Target: DUF1990 domain-containing protein from Pirellulaceae.

Target sequence: MLSFTKPNADSIARFLDQQAKLDFNYPDVGATDGELPSHYDHNSIEEEVGRRATDFQEAKAAMLAWKHFNVGWAAACPTTTPIREGENVAILARISGLWALAACRIIEVLHEESPTSKRFGYSFGTLPGHPEQGEERFEVRCSANGIVTYRITAFFRPNCLSAEIAWPYFRYRFNQFRRQSVDRLRRHVQDSS

Starting minibinder sequence: SELQRVRREVYAEVLDINEEVYRKAGGGGDVSEDEVDREYEVSSDAIGAALARLHLAQQRAQQ

Co-folded model of the target and the binder:
């Protein structure tokens, strides 16, 4: 959904209510859990975001508040959206004077903690009306050596003719988002000390 | 129709920008994605503006 004016909370809520009635727009739901499907573009990024004793919990808390989406030109709406299986989240982006609103649905939430290993993550997939068909997994891990890494894994393909024609541009925007998401989470963890 | 004309013009413009990006990044579809991404950072506003113009024409055609 595109608009010249920023959609307000009521417009976003109505949009999400409409999307909640719909299913995923692609068949390979959950495939970020393993080997990525071959007929999509693939992308991943994995970087250290912290190594101090509190940094895993700070990164997890930031993700629960959708701060990893706050990259200046994109955000999750509302930031109070629970990270819970079946939950629908709106992604709002500002591109060239337009506001773009699209919805994703959370597929899986991962919680694992042991004395030597901690993980928190989730995946979500695109709903109808999204310019793409795809899925993304966001995960923070803390290994036994105390290093906290943030990983984003995705597969995507165009869902409409405009996206097909502009696909290199869309790929650039998604790569930009992922780099900026890493930087945003790293800054949050560093500032929370 | 007006919408069909605008769509054709916007798609041609986006394709021209894509070709120019690949040319500047080192000539054709075999260049590295990092080099292409760097060139797209320069061109991203032009592509966004072209897609916005198509969206405006779509809204007008629905009225």
């Amino acid at each position: 959904m595109l608009s010249f004016t920023k959609p307000n909370a009521d417009s976003i809520a109505r949009f999400l209510d409409q999307q909640a009635k719909l299913d995923f727009n692609y068949p390979d739901v959950g495939a970020t859990d393993g080997e990525l499907p071959s007929h999509y573009d693939h992308n991943s990024i994995e970087e250290e975001v912290g190594r101090r004793a509190t940094d895993f919990q700070e990164a997890k808390a930031a993700m629960l508040a959708w701060k990893h989406f706050n990259v200046g030109w994109a955000a999750a709406c509302p930031t109070t959206t629970p990270i819970r299986e079946g939950e629908n989240v709106a992604i709002l982006a500002r591109i060239s004077g337009l506001w773009a609103l699209a919805a994703c649905r959370i597929i899986e939430v991962l919680h694992e903690e042991s004395p030597t290993s901690k993980r928190f993550g989730y995946s979500f997939g695109t709903l109808p009306g999204h310019p793409e068909q795809g899925e993304e997994r966001f995960e923070v891990r803390c290994s036994a050596n105390g290093i906290v890494t943030y990983r984003i894994t995705a597969f995507f393909r165009p869902n409409c003719l405009s996206a097909e024609i502009a696909w290199p541009y869309f790929r650039y925007r998604f790569n930009q988002f992922r780099r900026q998401s890493v930087d945003r989470l790293r800054r949050h963890v560093q500032d929370s000390s | 129709s007006e919408l069909q004309r605008v769509r054709r013009e916007v798609y041609a413009e986006v394709l021209d920008i894509n070709e120019e990006v690949y040319r500047k990044a080192g000539g054709g579809g075999d260049v590295s994605e990092d080099e292409v991404d760097r060139e797209y950072e320069v061109s991203s506003d032009a592509i966004g503006a072209a897609l916005a113009r198509l969206h405006l024409a779509q809204q007008r055609a629905q009225q």

All structures and effects on binding described here are computed predictions, not measurements.

## Candidate 1: G48K

With G48K, in the binder's second helix, predicted binding is weaker. Gly48 only grazes target Ser96 and Tyr169, and the lysine variant cannot be placed reliably on the target. A long, charged side chain may be hard to fit where glycine needs almost no room. The starting design remains the current lead.

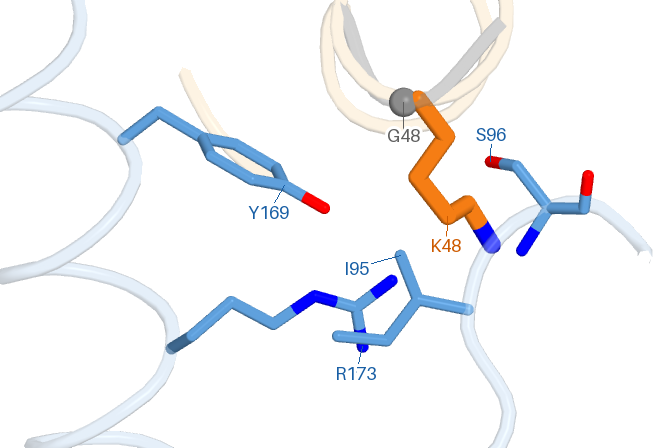
G48K overlaid on the earlier design's pose, with the old side chain gray, the new one orange, and target Ile95, Ser96, Tyr169 and Arg173 blue. The close-ups each come from a single predicted structure, whose polar contacts are dashed; the text counts only contacts that most of the models share.

## Candidate 2: Q59R

Q59R, near the end of helix 2, leaves computed binding about the same. Gln59 has only a glancing contact with target Phe4, so there may be little to lose here. The arginine variant's pose is too uncertain to interpret, and the mutation is not kept.

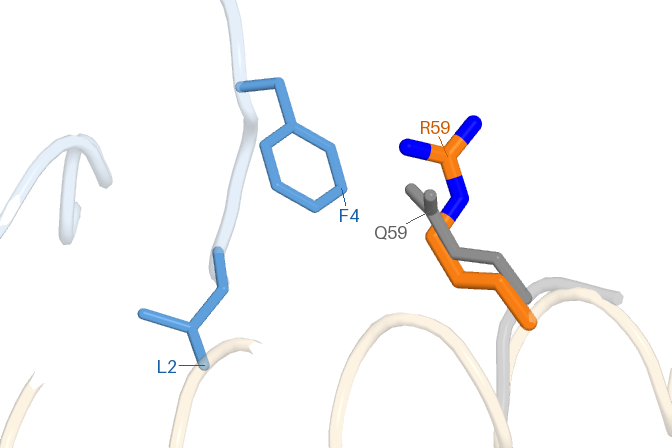
Q59R beside target Leu2 and Phe4.

## Candidate 3: Y11R

Y11R, in helix 1, makes the design more likely to bind, by the model. Tyr11 lies against target Leu161 and Ile165 and hydrogen-bonds to Ser162, whereas arginine keeps only the Ile165 contact, presumably through its aliphatic stem.

Elsewhere, binder Arg7 reaches target Leu161, and binder Ser44 gains hydrogen bonds to target Ser96 and Tyr169. Binder Leu15, Asn18 and Tyr22 give up contacts with target Ile165 or Pro168. The benefit may come from this resettling of both helices more than from the arginine's own contact. This candidate becomes the current lead.

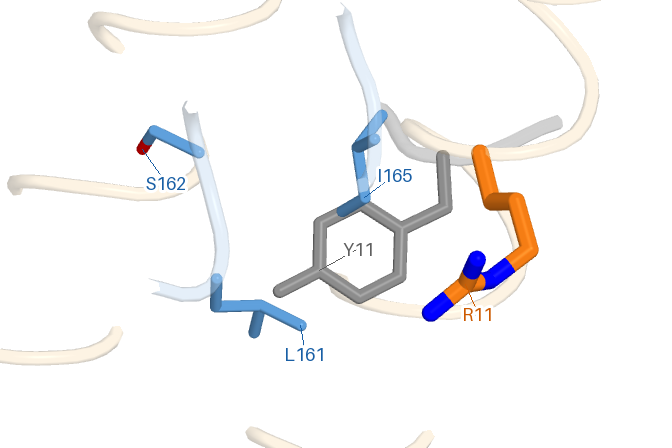
Y11R with target Leu161, Ser162 and Ile165.

## Candidate 4: R7E

Computed binding goes up with R7E, a charge reversal in helix 1. Both arginine and glutamate rest against target Leu161, so the contacts do not explain the gain. One possibility is that Glu7 steadies the helix by pairing with the binder's own Arg11, one turn away, where two arginines would repel. R7E is carried forward.

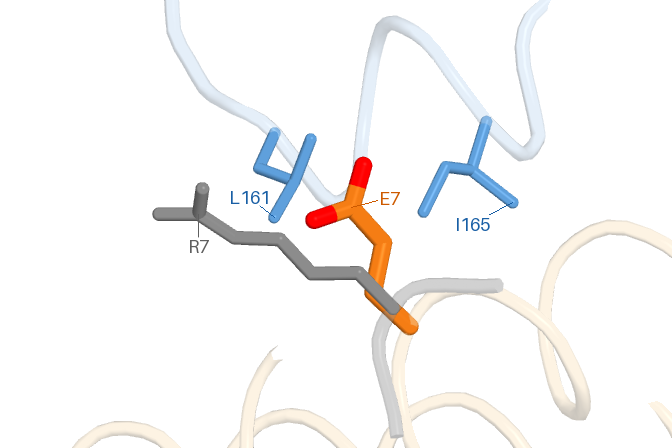
R7E near target Leu161 and Ile165.

## Candidate 5: Y40V

Y40V, in helix 2, weakens predicted binding. Valine still meets target Tyr169 and Tyr172, but a small branched side chain probably covers these rings less well than tyrosine does. Binder Asn18 also loses its contact with target Pro168, and binder Glu41 its hydrogen bond to target Tyr172. The current lead keeps Tyr40.

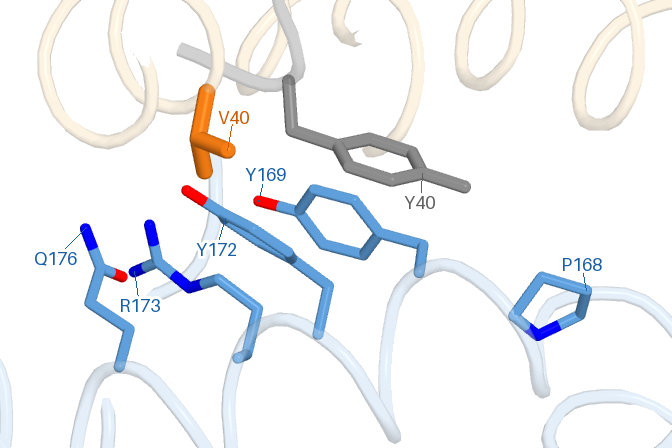
Y40V among target Pro168, Tyr169, Tyr172, Arg173 and Gln176.

## Candidate 6: Q58L

With Q58L, late in helix 2, the design is about as likely to bind as the current lead, by the model. Glutamine brushes target Leu161 and Ser162, while leucine brushes only Leu161, and the hydrogen bond from binder Glu41 to target Tyr172 disappears. The leucine seems to bury too little surface to help, and it is not adopted.

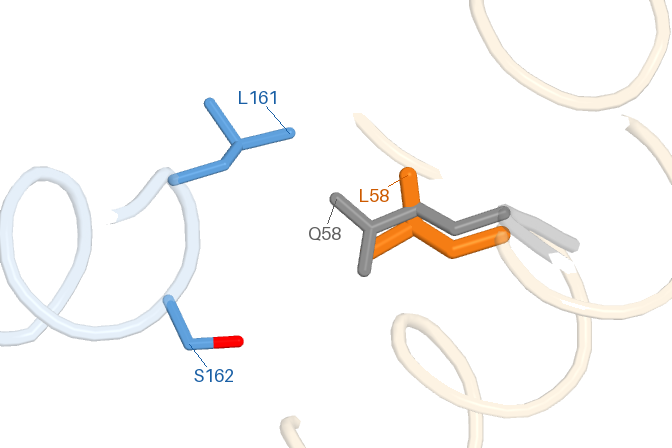
Q58L next to target Leu161 and Ser162.

## Candidate 7: E7R and V31L

Combining E7R in helix 1 with V31L in the connecting loop sends computed binding down. Position 7 contacts target Leu161 either way, and neither valine nor leucine at 31 has a lasting contact with the target. Because E7R undoes the gain of candidate 4, it is the likelier cause, though V31L may contribute. Both mutations are dropped.

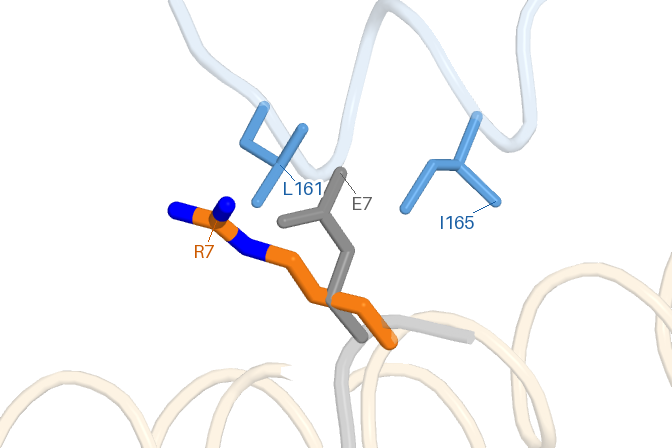
E7R with target Leu161 and Ile165.

## Candidate 8: V14L

Predicted binding is much stronger with V14L, in helix 1. Valine touches target Ile165 and Ala166, while leucine in this model sits mainly against Ala166. Binder Glu7 and Val10 now close onto target Ile165, and binder Glu33 reaches target Arg179, although binder Glu41 and Ser44 lose their hydrogen bonds to the target.

Leucine reaches farther than valine and suits a helix better, which may seat helix 1 more snugly on this nonpolar patch and outweigh the lost polar contacts. V14L joins the current lead.

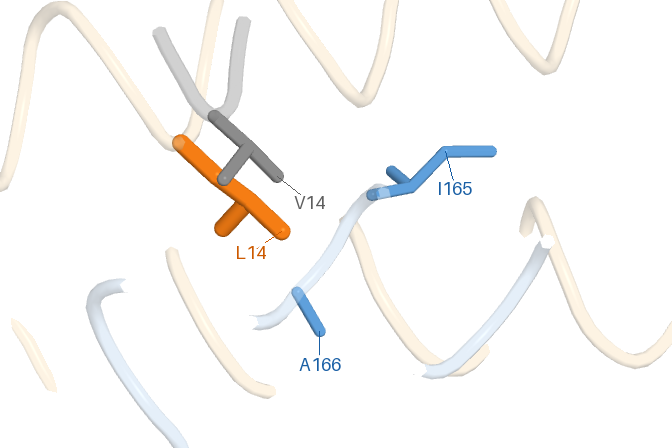
V14L against target Ile165 and Ala166.

## Candidate 9: E33W and H55L

E33W and H55L, toward opposite ends of helix 2, together raise computed binding. Glu33 forms a salt bridge with target Arg179; tryptophan gives that up but lays its broad ring against target Asn175 and Arg179. His55 contacts target Leu2 and Phe4, and leucine keeps both while adding Ser3, plausibly a better match for this largely nonpolar patch. Neither mutation is tested alone, so the gain belongs to the pair, and both are carried forward.

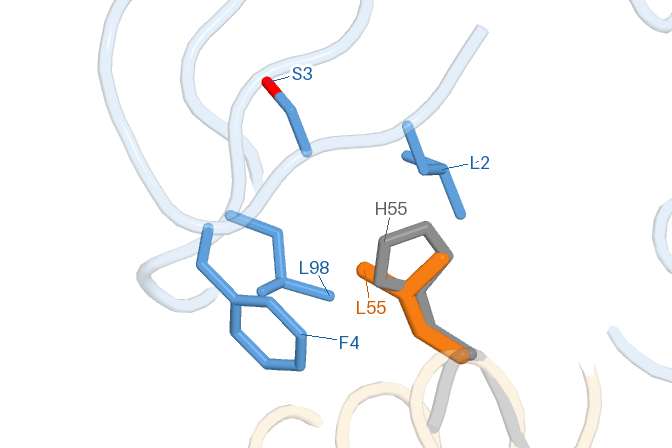
H55L with target Leu2, Ser3, Phe4 and Leu98.

## Candidate 10: D37Q

D37Q, in helix 2, leaves the design less likely to bind, by the model. Asp37 hydrogen-bonds to target Tyr172 and forms a salt bridge with target Arg179. Neutral glutamine still touches Tyr172 but makes neither polar interaction, which probably accounts for the decline.

Binder Trp33 and Ser44 pick up contacts, while binder Val10, Val36 and Leu51 lose theirs with target Ile165, Tyr172 and Tyr169, respectively. Asp37 stays.

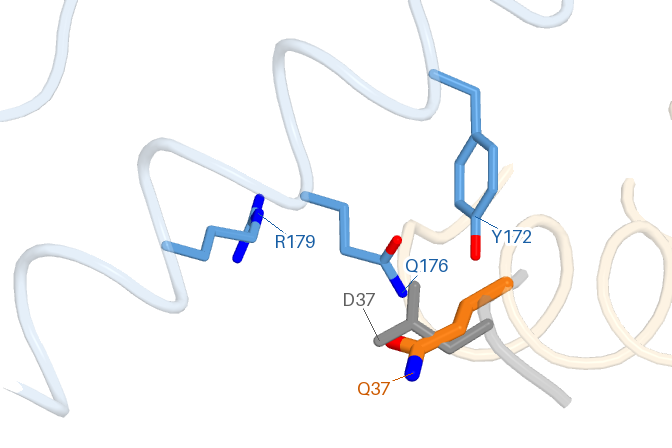
D37Q near target Tyr172, Gln176 and Arg179.

## Candidate 11: V10M and R11I

With the neighboring helix 1 mutations V10M and R11I, computed binding falls sharply. In the current lead, both Val10 and Arg11 press against target Ile165. The variant has no dependable pose, so its contacts cannot explain the loss. Methionine might crowd the site, or isoleucine might remove a useful pairing with binder Glu7, but the effects cannot be separated. Neither mutation is kept.

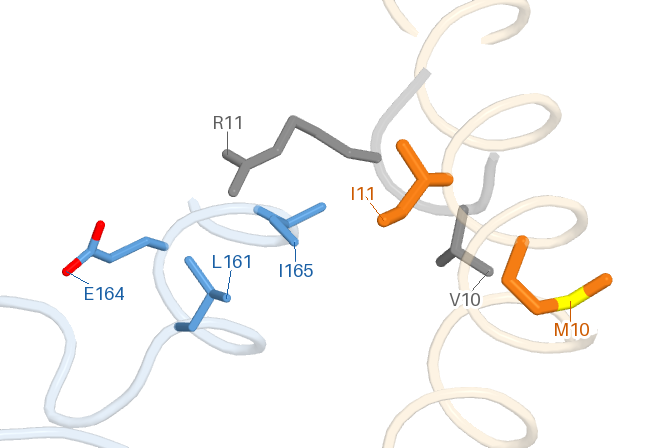
V10M and R11I with target Leu161, Glu164 and Ile165.

## Candidate 12: Y22L and G48M

Y22L in helix 1 and G48M in helix 2 give much weaker predicted binding. Position 22 loses its faint contact with target Tyr172. Where Gly48 only skims target Ser96, methionine meets Ile95, Ser96, Leu98 and Tyr169, and binder Ser44 and Leu51 also gain contacts.

However, binder Asp37 loses its hydrogen bond to target Tyr172, and binder Val10 and Trp33 part from target Ile165 and Asn175, respectively. Bulk at 48 may shift the binder out of its preferred seat, which would also fit G48K, though Y22L could share the blame. The current lead is unchanged.

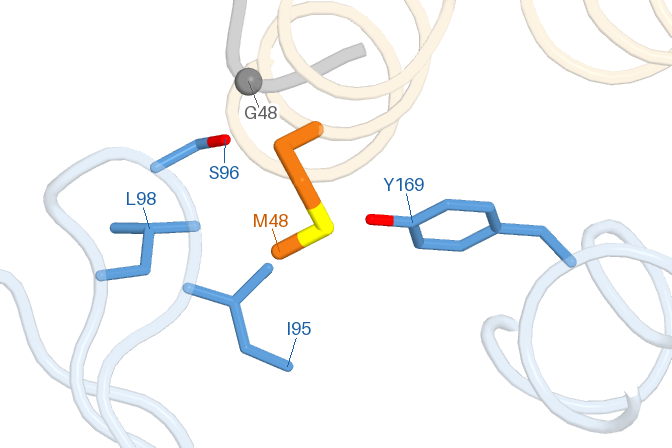
G48M among target Ile95, Ser96, Leu98 and Tyr169.

## Candidate 13: L55G

Computed binding goes down with L55G, in helix 2. Leucine covers target Leu2, Ser3 and Phe4, whereas glycine makes no consistent contact. Binder Leu51 also comes away from target Tyr169, and binder Leu56 from target Phe4. The likely cost is lost nonpolar packing, perhaps compounded by glycine loosening the helix. Leu55 is retained.

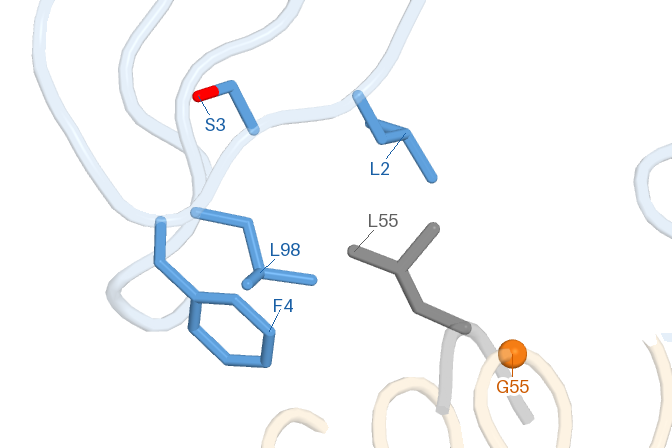
L55G beside target Leu2, Ser3, Phe4 and Leu98.

## Candidate 14: N18A and L56E

N18A in helix 1 and L56E in helix 2 leave predicted binding essentially unchanged. Alanine scarcely reaches target Pro168, which Asn18 lies against, but binder Leu15 takes up a contact there. Glutamate at 56 still touches target Phe4, as leucine does. Binder Leu14 loses its contact with target Ile165, and binder Gln58 its hydrogen bond to target Ser162. Both positions appear tolerant, unless opposing effects cancel, and the pair is not adopted.

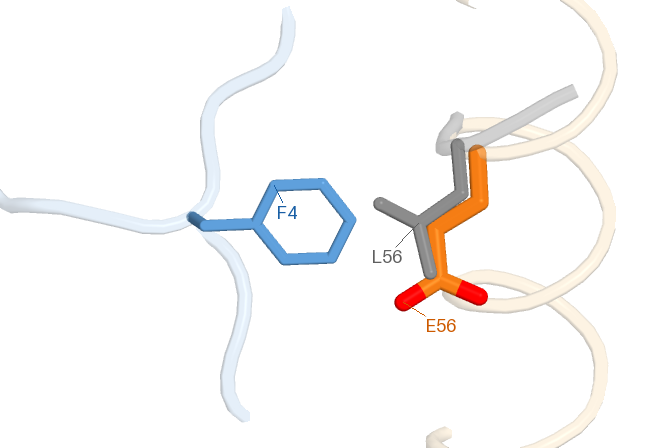
L56E next to target Phe4.

## Candidate 15: W33D and Q58E

With W33D and Q58E, both in helix 2, the design is less likely to bind, by the model. Aspartate at 33 forms a salt bridge with target Arg179 but lacks tryptophan's contact with target Asn175. Glutamate at 58 preserves the hydrogen bond to target Ser162, while binder Leu14 slips off target Ile165. Losing the large ring may cost more than the salt bridge returns, although the added charge at 58 cannot be ruled out. Neither mutation is carried forward.

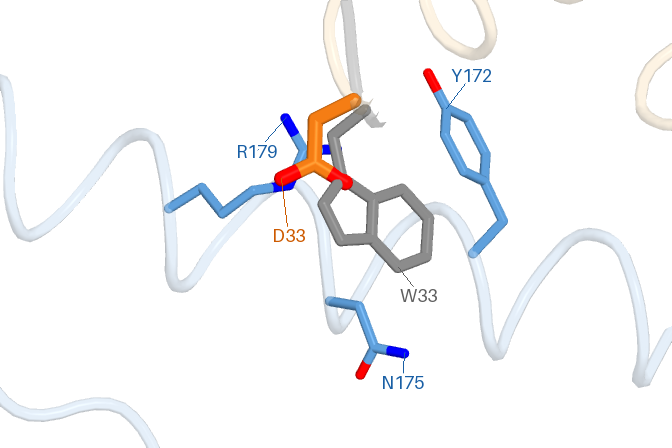
W33D with target Tyr172, Asn175 and Arg179.

## What the predictions favor

The best design overall is candidate 9, which carries R7E, Y11R, V14L, E33W and H55L. Its predicted binding is much stronger than that of the starting design, and its interface is modelled with confidence.

Final sequence: SELQRVEREVRAELLDINEEVYRKAGGGGDVSWDEVDREYEVSSDAIGAALARLLLAQQRAQQ

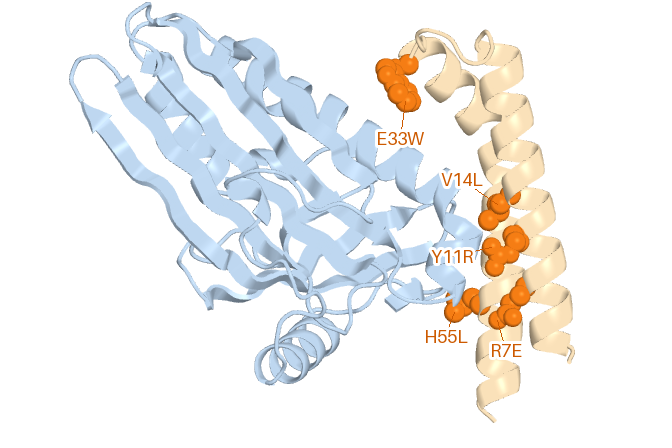
The whole final complex, with the target pale blue, the binder pale orange and the side chains that differ from the start as orange spheres.

On binder helix 1, the predictions favor close packing around target Ile165 and Ala166, supplied by Glu7, Val10, Arg11 and Leu14. Leucine at 14 gives the largest gain of any single mutation. Glutamate is preferred to arginine at 7, and arginine to tyrosine at 11, so charged residues with aliphatic stems can serve beside this nonpolar patch.

On helix 2, they favor an aromatic residue at 40 against target Tyr169 and Tyr172, and an acid at 37 that engages target Tyr172 and Arg179. Leucine at 55 suits target Leu2 and Phe4. A large aromatic at 33 appears to suit target Asn175 and Arg179, though that evidence comes only from paired mutations. Binder Val36, Ile47, Leu51, Ala52 and Leu54 add nonpolar contacts but are untested, while the mutations tried at 18, 56, 58 and 59 offer no predicted gain.

The predictions argue against shrinking binder Tyr40 or Leu55, neutralizing Asp37, or combining methionine at 10 with isoleucine at 11. Position 48 is probably best left as glycine: both candidates with a long side chain there have weaker predicted binding, even when that side chain adds contacts.